# Antibody Fv designs against a DUF2267 domain-containing protein

The target is a DUF2267 domain-containing protein from Actinomycetes.

Target sequence: MDEREFYRTAAQRAGLSREEAADLSWATLQVLAARMSDGEARDLARALPDGLAEPVRAGRTRRQKRYGLIEVEQQVSERIGLTQQEVHEGIRAVLTTLRDIVPDQVFTEAMGQLPGEFRTLVEETA

Starting Fv, numbered sequentially along each chain: VH: EVQLVESGGGLVQPGGSLRLSCAASGFTLNPYSIHWVRQAPGKGLEWVASIRVFTRIIYYADSVKGRFTISADTSKNTAYLQMNSLRAEDTAVYYCARSRPRKDEKAMDYWGQGTLVTVSS VL: DIQMTQSPSSLSASVGDRVTITCRASQSIGNYLAWYQQKPGKAPKLLIYSASTLQSGVPSRFSGSRSGTDFTLTISSLQPEDFATYYCQQYYEDSPWTFGQGTKVEIK

This is the structural model for those sequences.
């Protein structure tokens, strides 16, 4: 799966445009990478399409902050110009699409770095 | 006030290069896409290139592919159009414009004043 | 590429007239169409987006409508400041974006 197919899948799941899904994919991967070890982030980037490795590398330039899901959604909403509700659905869509394409162990390690609210979000029935 | 100010236009010979700048004020670039649209003297509008600033996803018109490069520098709140291998048919006023990324609102809501590029021997 | 065909290419009208400008897309573009106004020596100004939604600050005498691939800009009562060139533009896909050829509205 290349990054275009990734964005299309996430857009369909979120009910958003492909460009909006790209924005959300970048924002979500930056949040994940900021909370991972260097080794975990490298493993995640290797499992992703080439175009999606860049936001992982960009996320490594900032130290992890202890934000919950709502605070992350608010910050992403302001950054990319979507409503908080759209960001909520978009993050779920990105994370479920990520789950589909990365090895289970890589995904589990990535989700383990986030507050439990994010795992609950991924486990919600559509 | 939302403003876009183009600069860098001028007279250049065929085969030459110019770099246009689009300085934004009153808003930050990241939430937006930036577009270059040109208008040859006495002619209509022609879309040239677009960049979604946050993701750096880029599109070009076929007439400029391989010759022009769009970019953005968020630290300077400025977008750029590097124009290489210029031809007489590139002679136009060049506008920059912004749009929101939301699909139904992607029309160009603010435009700069334009900068003239003249390509002649 | 999606081609946008405007008609007429020019028209003459008097203040107070109802003016209608048409734009036809070469394929279905949904409601992803904008109308711009451009006065001589000035940048274009957004009037309408999503085929029929008025941009903030645009007078209510401007309206847009769609029937299939045919789009219409209407000025219900032409004012002196409305003498300009009008362009439609599709933004259906991310690229290419295409404009109509323009319609010049002149004083009769």
């Amino acid at each position: 799966m290349d990054e275009r197919e990734f964005y299309r899948t996430a857009a369909q799941r979120a009910g958003l445009s492909r460009e909006e899904a790209a924005d959300l994919s970048w924002a979500t991967l930056q949040v994940l990478a900021a909370r991972m070890s260097d080794g975990e982030a490298r493993d995640l980037a290797r499992a992703l399409p080439d175009g999606l490795a860049e936001p992982v590398r960009a996320g490594r330039t900032r130290r992890q902050k202890r934000y919950g899901l709502i605070e992350v959604e608010q910050q992403v909403s302001e950054r990319i110009g979507l409503t908080q509700q759209e960001v909520h659905e978009g993050i779920r869509a990105v994370l479920t699409t990520l789950r589909d394409i990365v090895p289970d162990q890589v995904f589990t390690e990535a989700m383990g770095q986030l507050p439990g609210e994010f795992r609950t979000l991924v486990e919600e029935t559509a | 006030e939302v403003q876009l100010v183009e600069s860098g236009g001028g007279l250049v010979q065929p085969g030459g290069s110019l770099r246009l700048s689009c300085a934004a004020s009153g808003f930050t670039l990241n939430p937006y896409s930036i577009h270059w649209v040109r208008q040859a003297p006495g002619k209509g509008l022609e879309w040239v290139a677009s960049i979604r600033v946050f993701t750096r996803i880029i599109y070009y018109a076929d007439s400029v592919k391989g010759r022009f490069t769009i970019s953005a520098d968020t630290s300077k709140n400025t977008a750029y159009l590097q124009m290489n291998s210029l031809r007489a048919e590139d002679t136009a006023v060049y506008y920059c414009a912004r749009s929101r990324p939301r699909k139904d609102e992607k029309a160009m809501d603010y435009w700069g004043q334009g900068t003239l590029v003249t390509v002649s021997s | 590429d999606i081609q946008m065909t405007q008609s007429p290419s020019s028209l003459s009208a008097s203040v107070g007239d109802r003016v209608t400008i048409t734009c036809r897309a070469s394929q279905s573009i949904g409601n992803y169409l904008a109308w711009y106004q451009q006065k001589p020596g000035k940048a274009p100004k957004l009037l309408i987006y999503s085929a029929s939604t008025l941009q903030s600050g645009v007078p209510s005498r401007f309206s847009g409508s769609r029937s299939g691939t045919d789009f219409t800009l209407t000025i219900s009562s032409l004012q002196p400041e409305d003498f300009a060139t009008y362009y439609c533009q599709q933004y259906y896909e991310d690229s290419p974006w295409t404009f109509g050829q323009g319609t010049k509205v002149e004083i009769k």

Each reported effect rests on a computed assessment of a predicted interface, so neither structures nor outcomes are measured.

## CDR-H2 and the target helices

Our calculations indicate that heavy-chain I57Y strongly disfavors complex formation relative to the reference, the best design so far (here the starting Fv). Ile57, in CDR-H2, only grazes target Tyr7 and Ala22, and with tyrosine no reliable binding arrangement emerges. The site may have too little room for an aromatic ring.

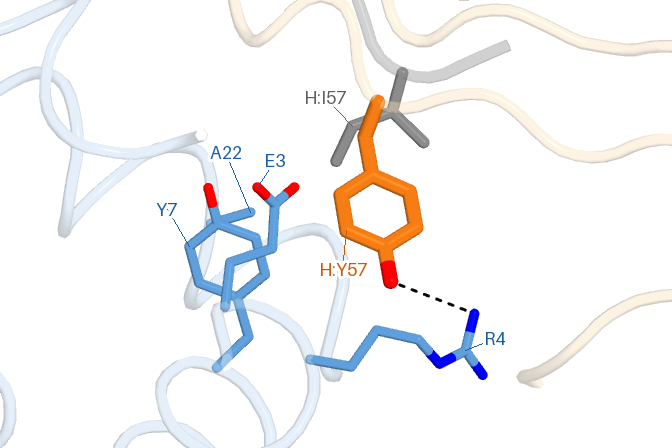
Heavy-chain I57Y near target Tyr7 and Ala22, with the old side chain gray, the new one orange and target residues blue. Dashes in these pictures mark polar contacts in a single prediction; some don't hold up in repeat predictions, and the text doesn't count them.

For heavy-chain F54Y, the predicted change in binding is an increase. Phe54 lies against target Asp23, Trp26, Ala27, Arg79 and Ile80. Tyrosine keeps all but the Arg79 contact and hydrogen bonds to the Ala27 backbone, while heavy-chain Arg102 gains a salt bridge with target Glu20. The benefit plausibly comes from adding a polar group while preserving the ring. This design becomes the reference.

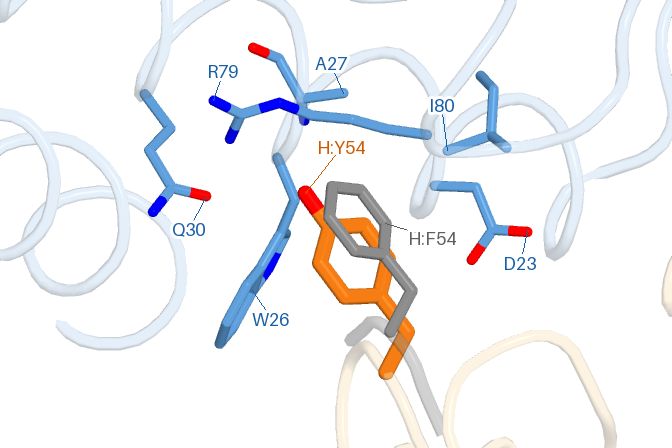
Heavy-chain F54Y among target Asp23, Trp26, Ala27, Arg79 and Ile80.

The heavy-chain Y54R variant is predicted to bind much less tightly than the reference. The tyrosine's packing and hydrogen bond give way to a complex that cannot be modelled with confidence. A flexible, charged arginine is probably a poor substitute for a flat ring against target Trp26, Ala27 and Ile80.

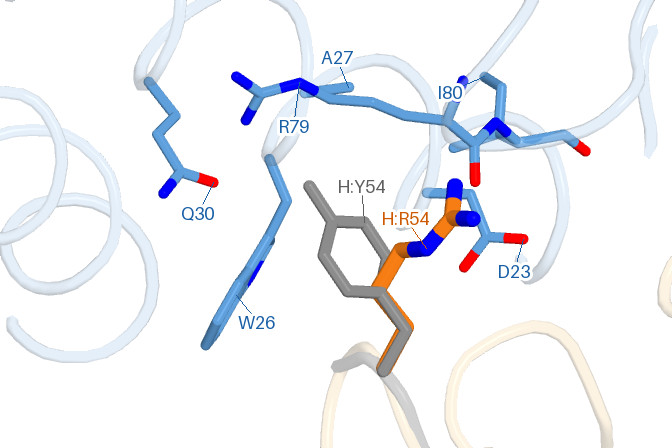
Heavy-chain Y54R laid onto the earlier design's pose, with target Asp23, Trp26, Ala27, Arg79 and Ile80.

## CDR-H3 and the charged contacts

Our calculations indicate that heavy-chain R52K and P101H, combined with light-chain D94G, strongly disfavor complex formation. In the reference, heavy-chain Arg52 (CDR-H2) forms a salt bridge with target Asp23, and light-chain Asp94 (CDR-L3) forms one with target Arg18. Heavy-chain Pro101 (CDR-H3) brushes target Glu19, Glu20 and Asp23. The variant has no dependable pose. Disturbing two ion pairs could account for this, but the three replacements cannot be separated.

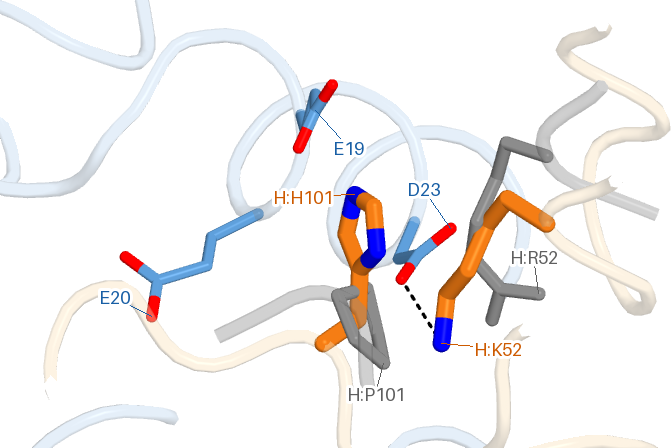
Heavy-chain R52K and P101H beside target Glu19, Glu20 and Asp23.

The computed effect of heavy-chain R102S is a large decrease in binding. Arg102, in CDR-H3, pairs with target Glu20 and Glu86 and rests on Leu82. Serine has neither the charge nor the reach to do so, and the Fv is no longer placed reliably. This version of the loop appears to depend on the arginine.

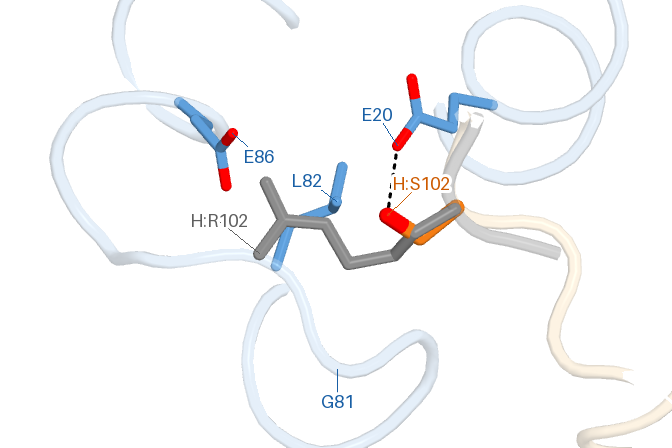
Heavy-chain R102S near target Glu20, Leu82 and Glu86.

The design combining heavy-chain P101G and R102S with light-chain Y92D is predicted to bind more tightly than the reference. Where heavy-chain Pro101 made only glancing contacts, Gly101 forms a backbone hydrogen bond to Ser17 in a target loop. Ser102 gives up the arginine's salt bridges and just reaches target Ser17 and Glu20. Light-chain position 92 has no consistent target contact before or after.

Elsewhere, heavy-chain Pro31, Arg52 and Tyr54 gain packing against target Ile80, Glu19 and Arg79, respectively. The Tyr54 hydrogen bond disappears, as do the salt bridges from heavy-chain Arg56 to target Glu54 and from heavy-chain Lys106 to target Glu19. Because R102S alone is unfavorable, its effect evidently depends on the accompanying replacements. Glycine may let CDR-H3 settle differently, although its contribution is not isolated from that of Y92D. All three are carried forward in the new reference.

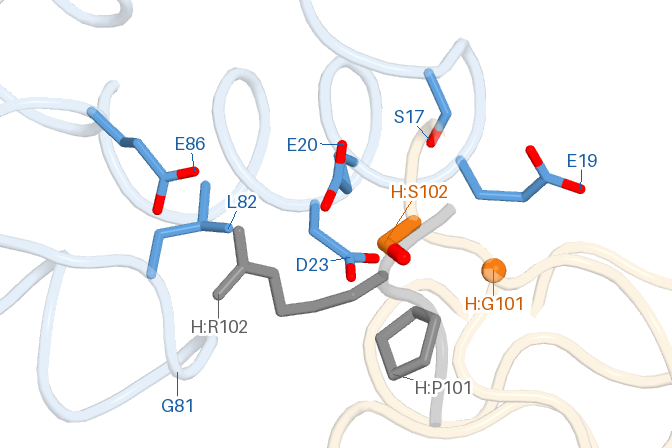
Heavy-chain P101G and R102S with target Ser17, Glu19, Glu20 and Glu86.

## CDR-H2 and CDR-H3 around the target's Glu19–Trp26 stretch

Our calculations indicate that heavy-chain T55Y strongly disfavors complex formation. Thr55 sits against Ala22, Asp23 and Trp26 on a target helix, whereas the tyrosine variant finds no convincing pose. A compact side chain seems suited to this close approach, where a large ring would probably collide with the helix.

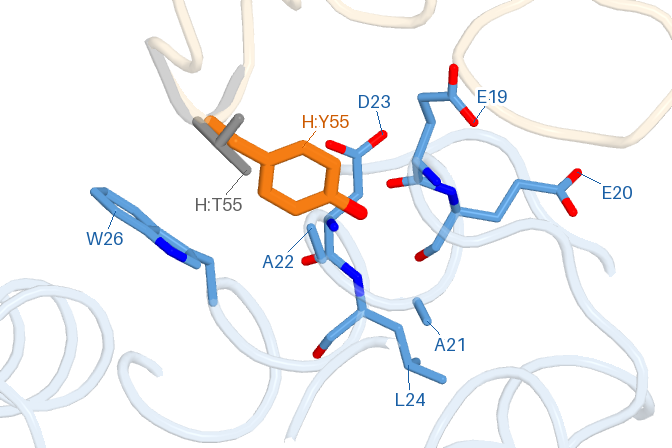
Heavy-chain T55Y laid onto the earlier design's pose, with target Ala22, Asp23 and Trp26.

For heavy-chain S102K, the predicted change in binding is a large decrease. Unlike the lightly contacting serine, lysine packs against target Glu20 and forms salt bridges with Glu20 and Glu86. Heavy-chain Tyr54 recovers its hydrogen bond to target Ala27 but loses contact with Arg79, and heavy-chain Arg56 again pairs with target Glu54. These mostly favorable-looking contacts do not explain the outcome, and they show that added salt bridges need not improve a design.

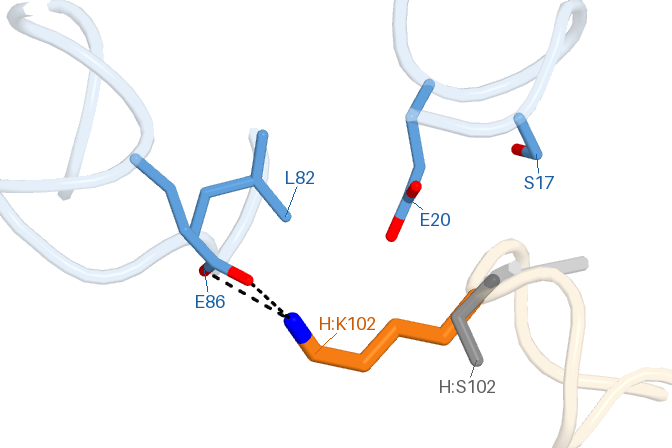
Heavy-chain S102K with target Ser17, Glu20, Leu82 and Glu86.

The variant carrying heavy-chain R100N, S102R and K106R, all in CDR-H3, is predicted to bind less tightly than the reference. Position 100 trades a faint contact with target Gly81 for one with Glu19. Arg102 restores the salt bridges to target Glu20 and Glu86, and Arg106 pairs with Glu19, which the lysine only skimmed. Meanwhile, light-chain Glu93 loses both its salt bridge with target Arg18 and its like-charge proximity to Glu19, and heavy-chain Tyr54 leaves target Arg79. No single replacement can be blamed, but a positive charge at 102 again brings no net gain alongside Gly101.

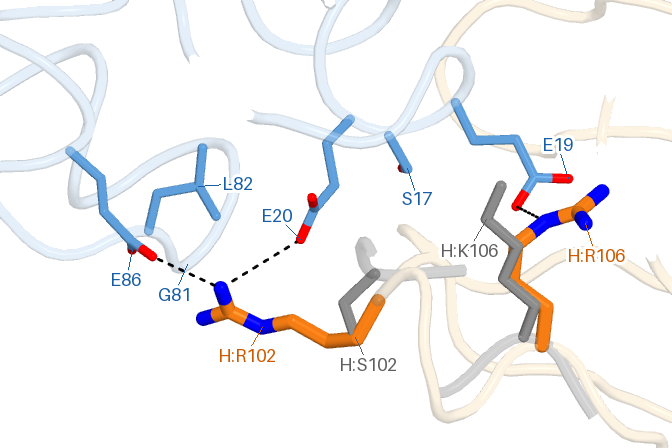
Heavy-chain S102R and K106R with target Glu19, Glu20 and Glu86.

## Side-chain shape and charge in CDR-H2

Our calculations indicate that heavy-chain Y54Q strongly disfavors complex formation. Tyr54 covers target Asp23, Trp26, Ala27, Arg79 and Ile80, and with glutamine the pose becomes uncertain. Glutamine, like arginine, can hydrogen bond but lacks a ring. The comparison with phenylalanine and tyrosine suggests that aromatic packing is the main requirement here.

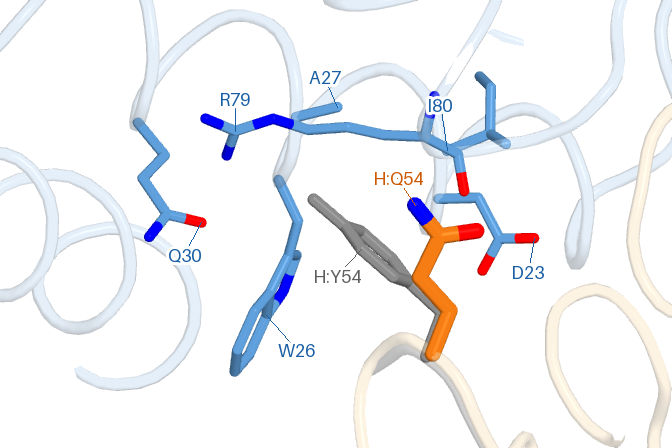
Heavy-chain Y54Q laid onto the earlier design's pose, with target Asp23, Trp26, Ala27, Arg79 and Ile80.

The computed effect of heavy-chain R52M is a large decrease in binding. Arg52 lies along target Glu19 and forms a salt bridge with Asp23, and the methionine variant yields no trustworthy complex. Methionine is also long but is uncharged, which suggests that this acidic patch needs the arginine's charged head.

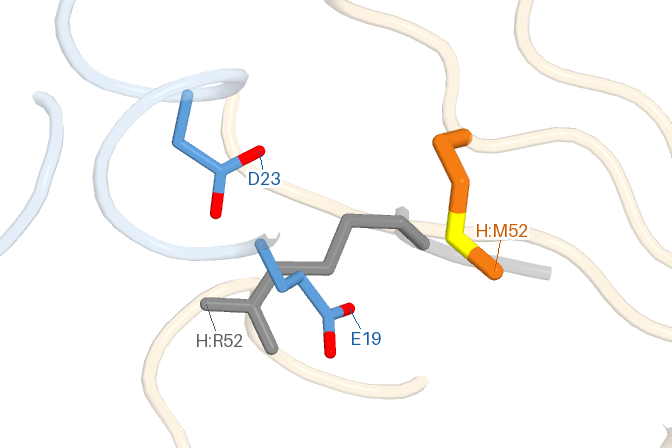
Heavy-chain R52M beside target Glu19 and Asp23.

The heavy-chain I57V variant is predicted to bind much less tightly than the reference. In this reference, Ile57 packs against target Tyr7, which the shorter valine scarcely reaches. New contacts from heavy-chain Arg56 to target Glu54 and from heavy-chain Tyr59 to target Arg4 do not compensate. Together with I57Y, this points to a narrow size preference, although the loss is large for a single methyl group.

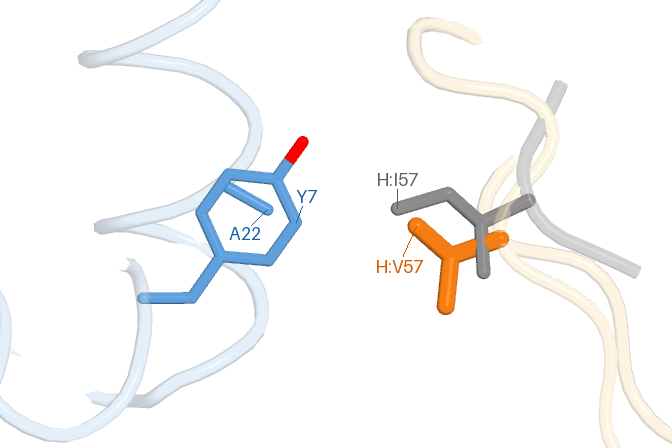
Heavy-chain I57V near target Tyr7 and Ala22.

## CDR-H1 and the CDR-H3 backbone

Our calculations indicate that heavy-chain P31L favors complex formation. Proline and leucine at this CDR-H1 position both pack against target Ile80, and the only other change is that heavy-chain Tyr54 loses contact with target Arg79. Leucine may fit the hydrophobic isoleucine better or relax the loop, but the contacts do not establish a cause. This design becomes the reference.

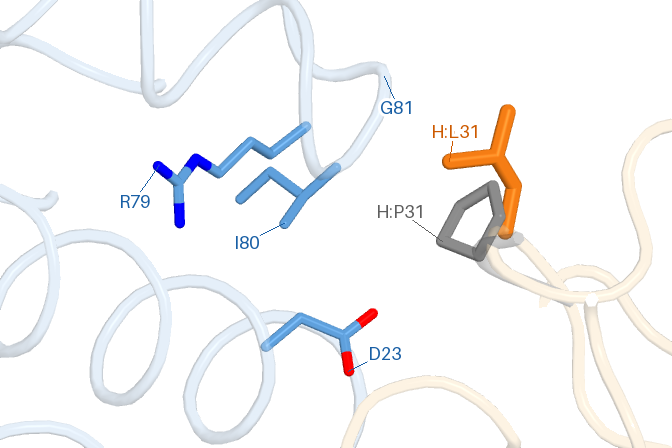
Heavy-chain P31L near target Arg79, Ile80 and Gly81.

For heavy-chain G101N, the predicted change in binding is a large decrease. Gly101 hydrogen bonds through its backbone to target Ser17, whereas the asparagine variant has no well-defined pose. A side chain may crowd this close approach or disfavor a backbone conformation available to glycine.

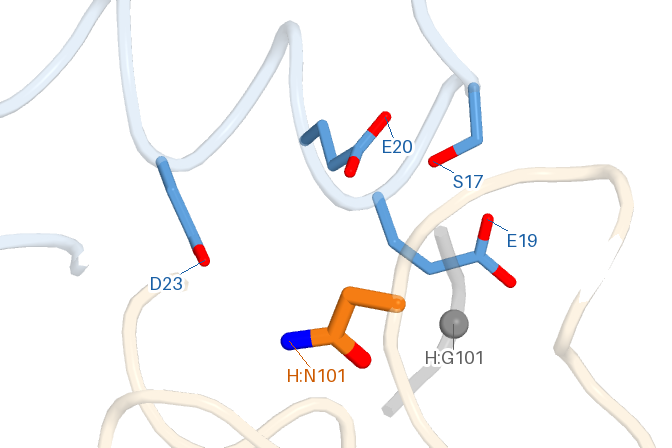
Heavy-chain G101N laid onto the earlier design's pose, with target Ser17, Glu19, Glu20 and Asp23.

## The interface as a whole

The best design carries heavy-chain P31L, F54Y, P101G and R102S, together with light-chain Y92D. It is predicted to bind much more tightly than the starting Fv, with moderate confidence in the modelled interface.

Final sequence: VH: EVQLVESGGGLVQPGGSLRLSCAASGFTLNLYSIHWVRQAPGKGLEWVASIRVYTRIIYYADSVKGRFTISADTSKNTAYLQMNSLRAEDTAVYYCARSRGSKDEKAMDYWGQGTLVTVSS VL: DIQMTQSPSSLSASVGDRVTITCRASQSIGNYLAWYQQKPGKAPKLLIYSASTLQSGVPSRFSGSRSGTDFTLTISSLQPEDFATYYCQQYDEDSPWTFGQGTKVEIK

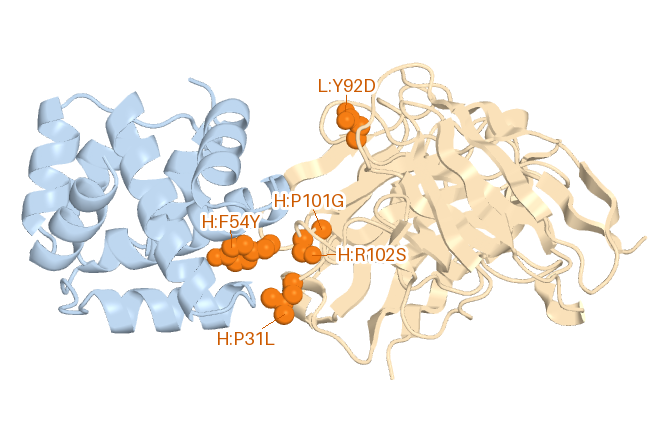
The final complex, with the target pale blue, the binder pale orange and side chains that differ from the start as orange spheres.

The predictions favor an interface centered on heavy-chain CDR-H2: arginine at 52 for target Asp23, an aromatic ring at 54 (preferably tyrosine) for Trp26, Ala27 and Ile80, a compact threonine at 55 against the helix, and isoleucine at 57 for Tyr7. They also favor leucine at heavy-chain 31 against target Ile80 and, in CDR-H3, glycine at 101 near target Ser17, accompanied by serine at 102.

Supporting contacts, not tested individually, include hydrogen bonds from heavy-chain Arg100 to the backbone of target Ile80 and Gly81, and a salt bridge from heavy-chain Arg56 to target Glu54. Acidic light-chain Glu93 and Asp94 both pair with target Arg18, and Asp94 also pairs with Arg8.

On the heavy chain, the predictions argue against losing the charge at 52 or the ring at 54, adding bulk at 55, resizing 57, or putting asparagine at 101. Position 102 depends on context: arginine is favored over serine in the Pro101 design, but once Gly101 and light-chain Asp92 are present, neither design that restores a positive charge there is predicted to bind as well.